# Minibinder variants against the Obg domain of the putative GTPase Obg from Paulinella chromatophora

Target sequence: MQFIDQARIMVYAGRGGDGIVAFRREKYVPAGGPSGGDGGRGGNVIFEADSNLQTLLDFKYKRIFYAEDGNRGGPNRCSGVSGSNLVIKVPCGTEVRHLGSGILLGDLTEPSQQLMIAFGGRGGLGNAHYLSNRNRVPEKFTLGREGEEWPLQLELKLL

Starting binder sequence: NEAAIRATEDKFKAVYAQAAQAFQAVADYYAAHGGDNDRDDELQALKKRIRQLFLQLLALLYKLKRLQQ

Predicted complex (target, then binder):
Amino acid sequence: MQFIDQARIMVYAGRGGDGIVAFRREKYVPAGGPSGGDGGRGGNVIFEADSNLQTLLDFKYKRIFYAEDGNRGGPNRCSGVSGSNLVIKVPCGTEVRHLGSGILLGDLTEPSQQLMIAFGGRGGLGNAHYLSNRNRVPEKFTLGREGEEWPLQLELKLL
Amino acid sequence: NEAAIRATEDKFKAVYAQAAQAFQAVADYYAAHGGDNDRDDELQALKKRIRQLFLQLLALLYKLKRLQQ
Repeated sequence: MQFIDQARIMVYAGRGGDGIVAFRREKYVPAGGPSGGDGGRGGNVIFEADSNLQTLLDFKYKRIFYAEDGNRGGPNRCSGVSGSNLVIKVPCGTEVRHLGSGILLGDLTEPSQQLMIAFGGRGGLGNAHYLSNRNRVPEKFTLGREGEEWPLQLELKLL
Repeated sequence: NEAAIRATEDKFKAVYAQAAQAFQAVADYYAAHGGDNDRDDELQALKKRIRQLFLQLLALLYKLKRLQQ
């Protein structure tokens, strides 16, 4: 059995979904108000200690990880679905450091302990957010924000 | 030179403690509210503060390396 006690990986949290431009289509109403919904948030990247793991061997072959992006907003003020978090399982005793600087971001010592490493991007705002007395038919929306990207050093500490 | 090194190290420790406290506040929010909320401006400001503090830690490490040359 090969034992690996260090690994370098790259993690990408999900991008927020964009807001959209939409307008209500109501029977007998000539001009509908703005109804564009917001985008969902991007998924976070989370490390979780797993007592069934004893080595970082899995990270020799998979070194790039993506959490799910949030979905675009929908009509009728329907928010986009937020992206699922990515849970990366590591052995108990794993330290997570920022690659290059060596700054310790967290230490996973107890089974099922979680460490949130990368924040997903904020979802964008739909045009319904921009309704005002001066603009009853806003076409403004915002894009979703990028999720965080982190180069990481994983170190397994035994004994 | 040694005094500047020690002062930089002390500042690093102080900034690291502030980042750890802010990160714990995010974790506490998550436990209390059942998850992340990108529409809570207080939570988003706290996330931004954590990253601003991280940038300060990088700058202090760079300064420390330069002082030790």

All structures and binding effects described here were computed rather than measured, and may be mistaken.

## 1. Binder position 39

The first mutant had aspartate in place of Arg39, a loop residue hydrogen-bonded to the backbone of target Gly39, Gly123 and Gly124. It was expected to be a far weaker binder than the start, which remained the working design. No reliable complex emerged. A short, negative side chain probably suited this glycine-rich surface poorly, since it could not donate hydrogen bonds to backbone carbonyls.

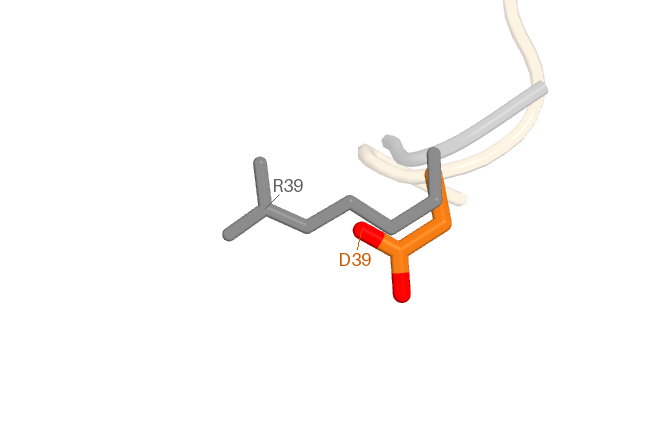
Aspartate (orange) in place of Arg39 (gray), with the old binder overlaid on the new pose and no target residue (blue in other close-ups) near enough to draw. In every panel, a dashed line is a polar contact in that particular model; the text follows the consensus of the predictions, so the two can differ.

## 2. Binder position 58

Tyrosine was tried in place of Leu58, which lay on helix 2 against target Ile103. A far weaker binder was expected, and leucine stayed. The mutant could not be placed on the target with confidence, possibly because the site lacked room for an aromatic ring.

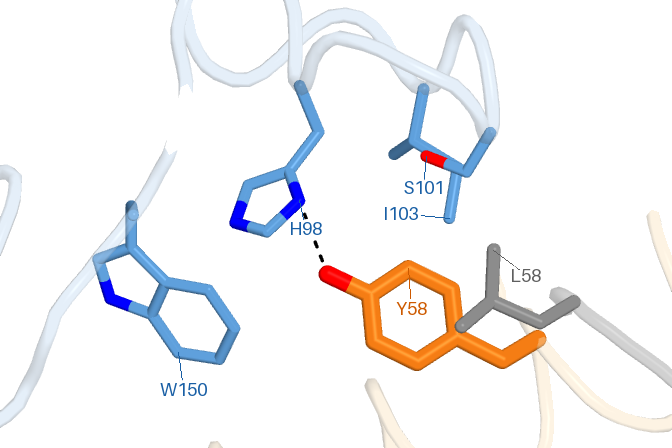
Tyrosine in place of Leu58, with target His98, Ser101, Ile103 and Trp150.

## 3. Binder positions 23 and 27

Helix 1 received asparagine in place of Phe23 and leucine in place of Ala27. Phe23 had rested on target Leu115 and Met116, while Ala27 had no lasting contact. This mutant was expected to be a stronger binder and became the working design.

Asn23 hydrogen-bonded to the backbone of target Met116, and Leu27 reached target Ile46, Gln114 and Met116. The pair plausibly satisfied an exposed strand backbone while moving hydrophobic bulk one helical turn along, although their separate contributions were unresolved.

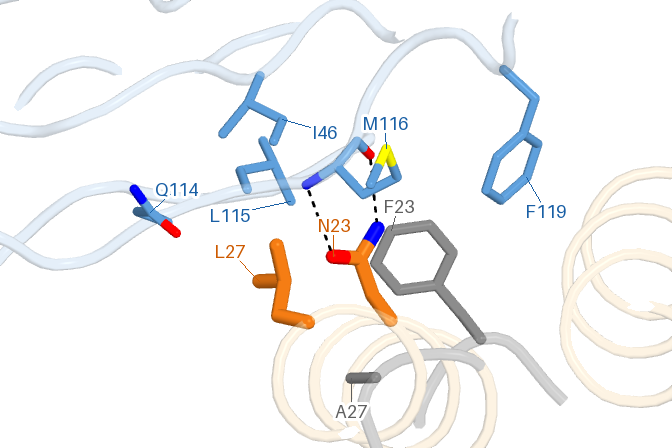
Asparagine in place of Phe23 and leucine in place of Ala27, with target Ile46, Gln114, Leu115 and Met116.

## 4. Binder positions 12, 20, 50 and 61

This mutant combined isoleucine in place of Phe12, glutamine in place of Ala20, histidine in place of Ile50 and lysine in place of Leu61. On helix 1, Phe12 and Ala20 had no consistent partners; on helix 2, Ile50 met target Phe119 and Leu61 grazed target Ser101 and Ile103. The combination was expected to be a stronger binder, and all four mutations were carried forward.

Gln20 hydrogen-bonded to the backbone of target Leu105, and His50 to that of Met116 while still touching Phe119. Lys61 settled against target Ser101 and Ile103, whereas Ile12 only brushed Ile103. The added bonds to two target strands may have helped, but no mutation could be credited alone.

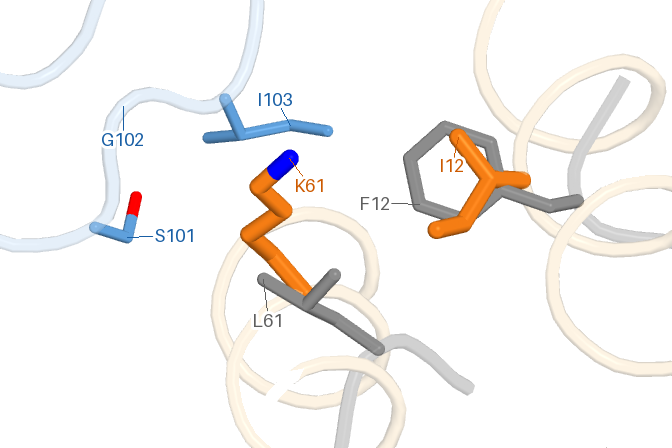
Lysine in place of Leu61 and isoleucine in place of Phe12, with target Ser101, Gly102 and Ile103.

## 5. Binder positions 39 and 54

Lysine in place of Arg39 accompanied leucine in place of Phe54. Arg39 had formed a salt bridge with target Asp38, and Phe54, on helix 2, had contacted target Leu105 and Trp150. Expected to be a weaker binder, the mutant was set aside.

Lys39 kept the salt bridge, but Leu54 reached only Leu105. Lost aromatic packing against Trp150 was a plausible cause, though the lysine could also have contributed.

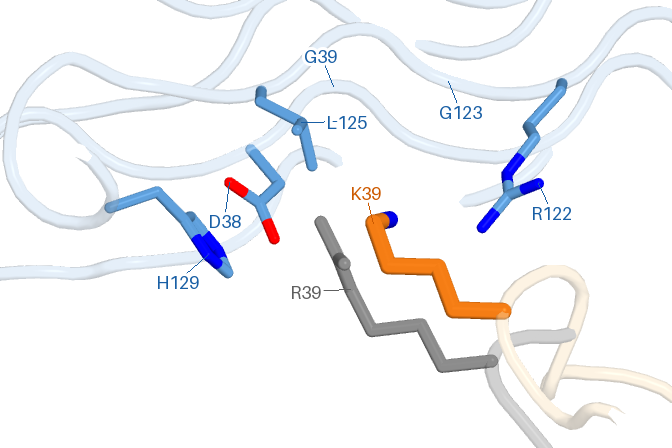
Lysine in place of Arg39, with target Asp38, Arg122, Gly123 and Leu125.

## 6. Binder position 50

Aspartate was introduced in place of His50, which touched target Phe119 and bonded to the backbone of target Met116. The result was expected to be a weaker binder, so histidine was retained. Asp50 still met Phe119 but lacked the hydrogen bond. Removing water from a carboxylate beside this nonpolar surface was probably costly.

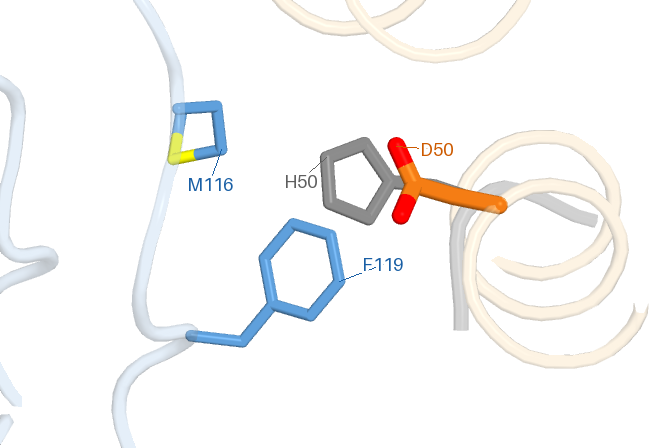
Aspartate in place of His50, with target Met116 and Phe119.

## 7. Binder positions 20, 51, 58 and 62

The mutations were tyrosine in place of Gln20, lysine in place of Arg51, phenylalanine in place of Leu58 and threonine in place of Tyr62. The old residues' target partners were, respectively, the Leu105 backbone, Glu148, His98 with Trp150, and Ser101. This mutant was expected to be a much weaker binder and was not kept.

Tyr20 exchanged the backbone bond for contacts with target Gln113 and Leu115, while Lys51 preserved the Glu148 salt bridge. Phe58 shifted to target Ser101 and Ile103, and Thr62 had no stable contact. As with mutant 2, a ring at position 58 may have fitted poorly, although it was not isolated here.

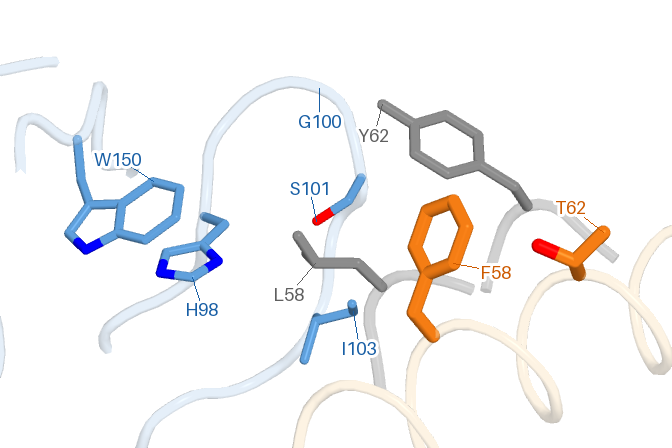
Phenylalanine in place of Leu58 and threonine in place of Tyr62, with target His98, Ser101, Ile103 and Trp150.

## 8. Binder position 44

Helix 2 carried tryptophan in place of Gln44, which had touched and hydrogen-bonded to target Arg122. Binding was expected to be about the same, and the working design stood. Trp44 lay against target Arg41 and Arg122, so stacking with the arginines perhaps offset the lost hydrogen bond.

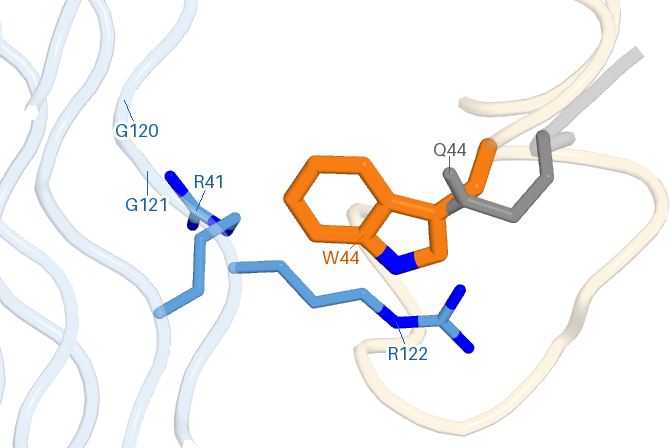
Tryptophan in place of Gln44, with target Arg41 and Arg122.

## 9. Binder position 26

Methionine was tested in place of Val26, a helix 1 residue adjoining target Met116 and Phe119. The mutant was expected to be a comparable binder and was not adopted. Met26 contacted only Phe119, suggesting that the extra length found little useful surface.

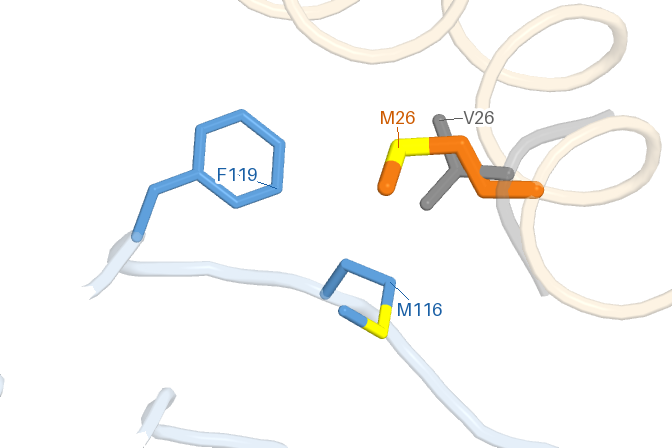
Methionine in place of Val26, with target Met116 and Phe119.

## 10. Binder positions 47, 50, 51 and 61

Helix 2 took leucine in place of Lys47, phenylalanine in place of His50, lysine in place of Arg51 and histidine in place of Lys61. On the target, Lys47 had contacted Phe119, His50 both Phe119 and the Met116 backbone, Arg51 Glu148, and Lys61 Ser101 and Ile103. A far weaker binder was expected, and the mutations were dropped.

Leu47 and Phe50 both met Phe119, but the backbone bond disappeared, Lys51 lost the salt bridge, and His61 touched only Ile103. Losing several polar interactions together may have explained the decline.

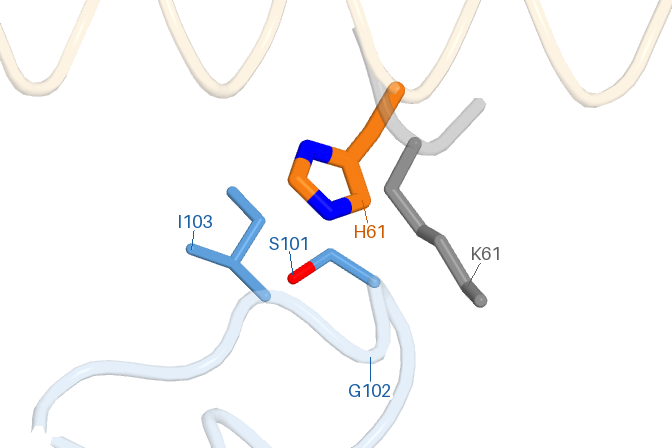
Histidine in place of Lys61, with target Ser101, Gly102 and Ile103.

## 11. Binder positions 12 and 36

Valine in place of Ile12 was paired with tryptophan in place of Asp36. Ile12 had skimmed target Ile103, and Asp36, in the loop, had formed a salt bridge with target Arg41. The pair was expected to yield a weaker binder and was discarded.

Val12 remained peripheral, while Trp36 spread over target Arg41, Met116 and Phe119. The added packing may not have repaid the lost charge pair, though an effect of valine could not be excluded.

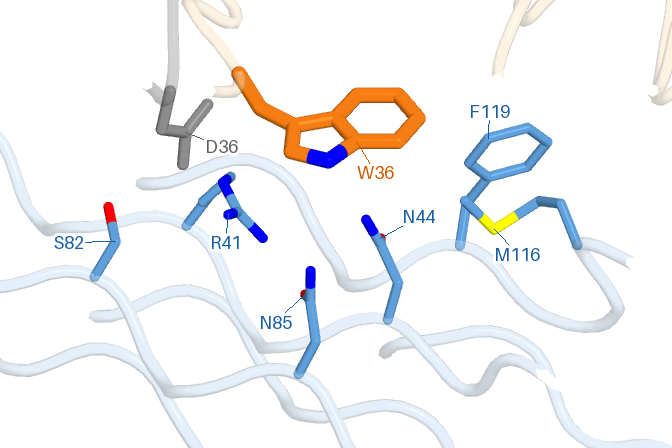
Tryptophan in place of Asp36, with target Arg41, Met116 and Phe119.

## 12. Binder positions 30 and 62

This mutant had tryptophan in place of Tyr30 and leucine in place of Tyr62. Tyr30, on helix 1, had hydrogen-bonded to target Asn44 and touched Met116; Tyr62 had rested on target Ser101. Little change in binding was expected, and both tyrosines stayed.

Trp30 contacted target Asn44, Ile46 and Met116 without the hydrogen bond, and Leu62 scarcely reached Ser101. Gains and losses may have cancelled.

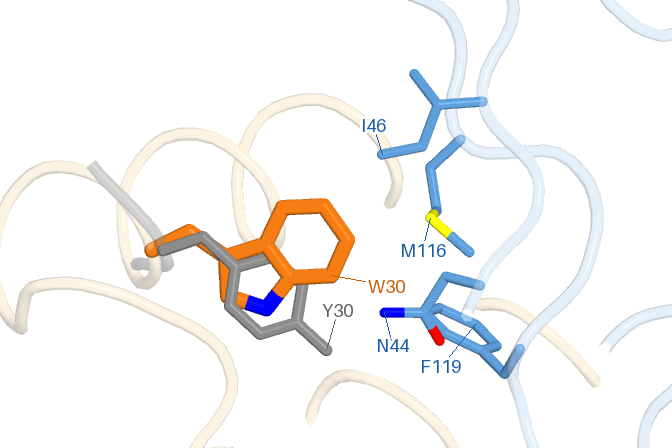
Tryptophan in place of Tyr30, with target Asn44, Ile46 and Met116.

## 13. Binder position 58

Valine was put in place of Leu58, which in the working design lay against target His98 and Trp150. The mutant was expected to be a slightly stronger binder and became the working design.

Val58 kept both partners. Elsewhere, binder Phe54 gained contact with target Leu115, and binder Asn23 bonded to the backbone of target Gln114, though some packing on target Met116 was lost. The smaller side chain may have let the helices seat a little better, consistent with the poor showing of aromatic residues here.

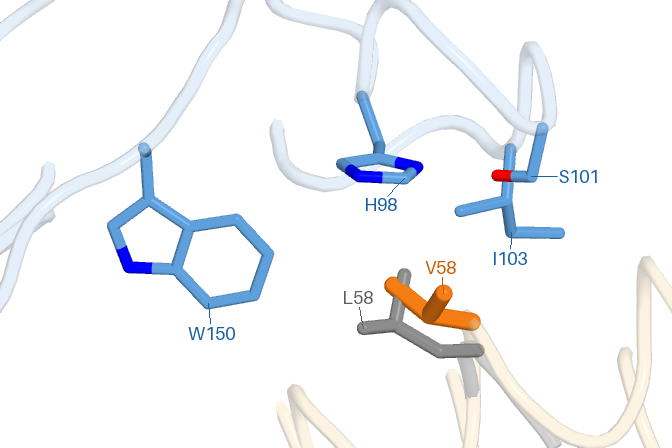
Valine in place of Leu58, with target His98, Ser101, Ile103 and Trp150.

## 14. Binder positions 36, 39, 50 and 61

The mutant contained glutamate in place of Asp36, tyrosine in place of Arg39, tyrosine in place of His50 and glycine in place of Lys61. The former target partners were, respectively, Arg41, Asp38 with the Gly123 backbone, Phe119 with the Met116 backbone, and Ser101 with Ile103. It was expected to be a binder of similar strength and was not carried forward.

Glu36 kept the salt bridge, and Tyr39 kept the Gly123 bond while lying against target Arg122 and Leu125. Tyr50 retained only Phe119, and Gly61 made marginal contact. Relief of the repulsion between binder Arg39 and target Arg122 may have balanced the losses.

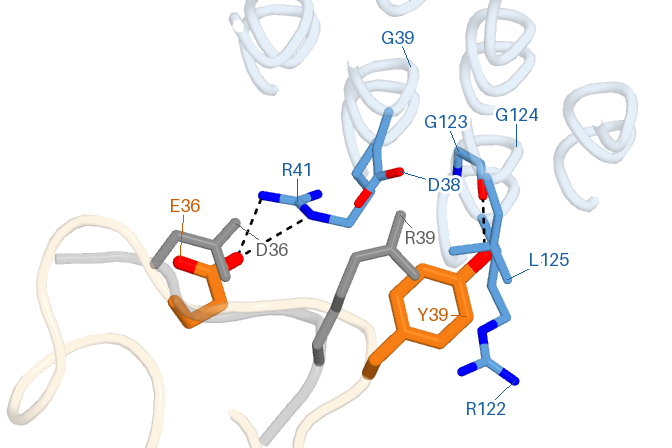
Tyrosine in place of Arg39 and glutamate in place of Asp36, with target Asp38, Arg41, Arg122, Gly123 and Leu125.

## 15. Binder position 23

Phenylalanine, the starting residue, returned in place of Asn23, which touched target Leu115 and bonded to the backbone of target Gln114 and Met116. This mutant was expected to be a far weaker binder, and asparagine remained.

No dependable binding pose was obtained. The phenyl ring could not form those hydrogen bonds and, since the starting design had accommodated it, may also have been crowded by the since-enlarged binder residues 20 and 27.

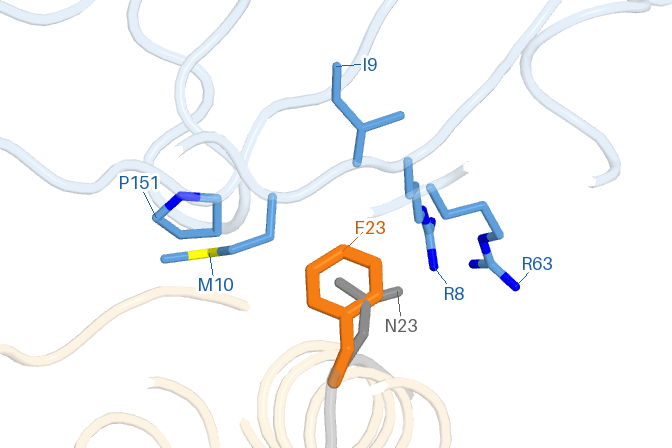
Phenylalanine in place of Asn23, with the old binder overlaid on the new pose and target Arg8, Ile9, Met10, Arg63 and Pro151 drawn.

## Final design and target preferences

Mutant 13 ranked best and was expected to be a far stronger binder than the start. It carried Ile12, Gln20, Asn23, Leu27, His50, Val58 and Lys61.

Final binder sequence: NEAAIRATEDKIKAVYAQAQQANQAVLDYYAAHGGDNDRDDELQALKKRHRQLFLQLVALKYKLKRLQQ

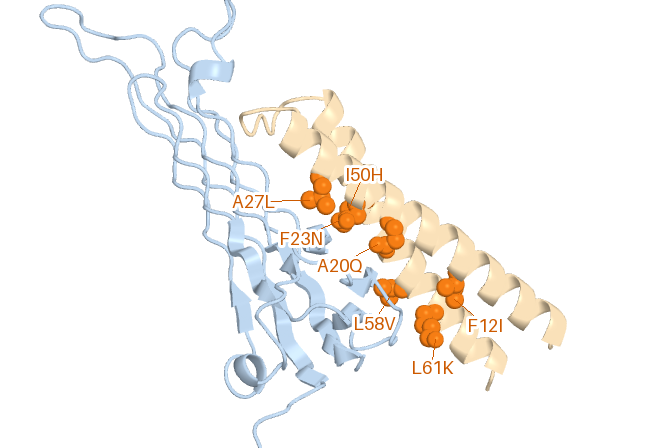
The final complex, with the target pale blue, the binder pale orange and side chains differing from the start as orange spheres.

The predictions favored polar side chains that reached the target's strand backbone: binder Gln20 at Leu105, His50 at Met116 and, most clearly, Asn23 at Gln114 and Met116. Packing surrounded these bonds, with binder Val26, Leu27, Tyr30 and Lys47 along target Gln114 to Phe119. At target Trp150, the preferred design presented an aromatic residue from position 54 and a compact aliphatic one from position 58. Charges were complementary, with binder Asp36, Arg39 and Arg51 facing target Arg41, Asp38 and Glu148, although tyrosine at 39 was tolerated in one combination.

Binder positions 26, 30 and 44 accepted larger residues without predicted benefit. The predictions disfavored aspartate at 39 or 50, an aromatic ring at 58, and phenylalanine at 23 in the final background. Less certainly, because other mutations accompanied them, they also argued against shrinking Phe54, shortening Arg51 or removing the acid at position 36.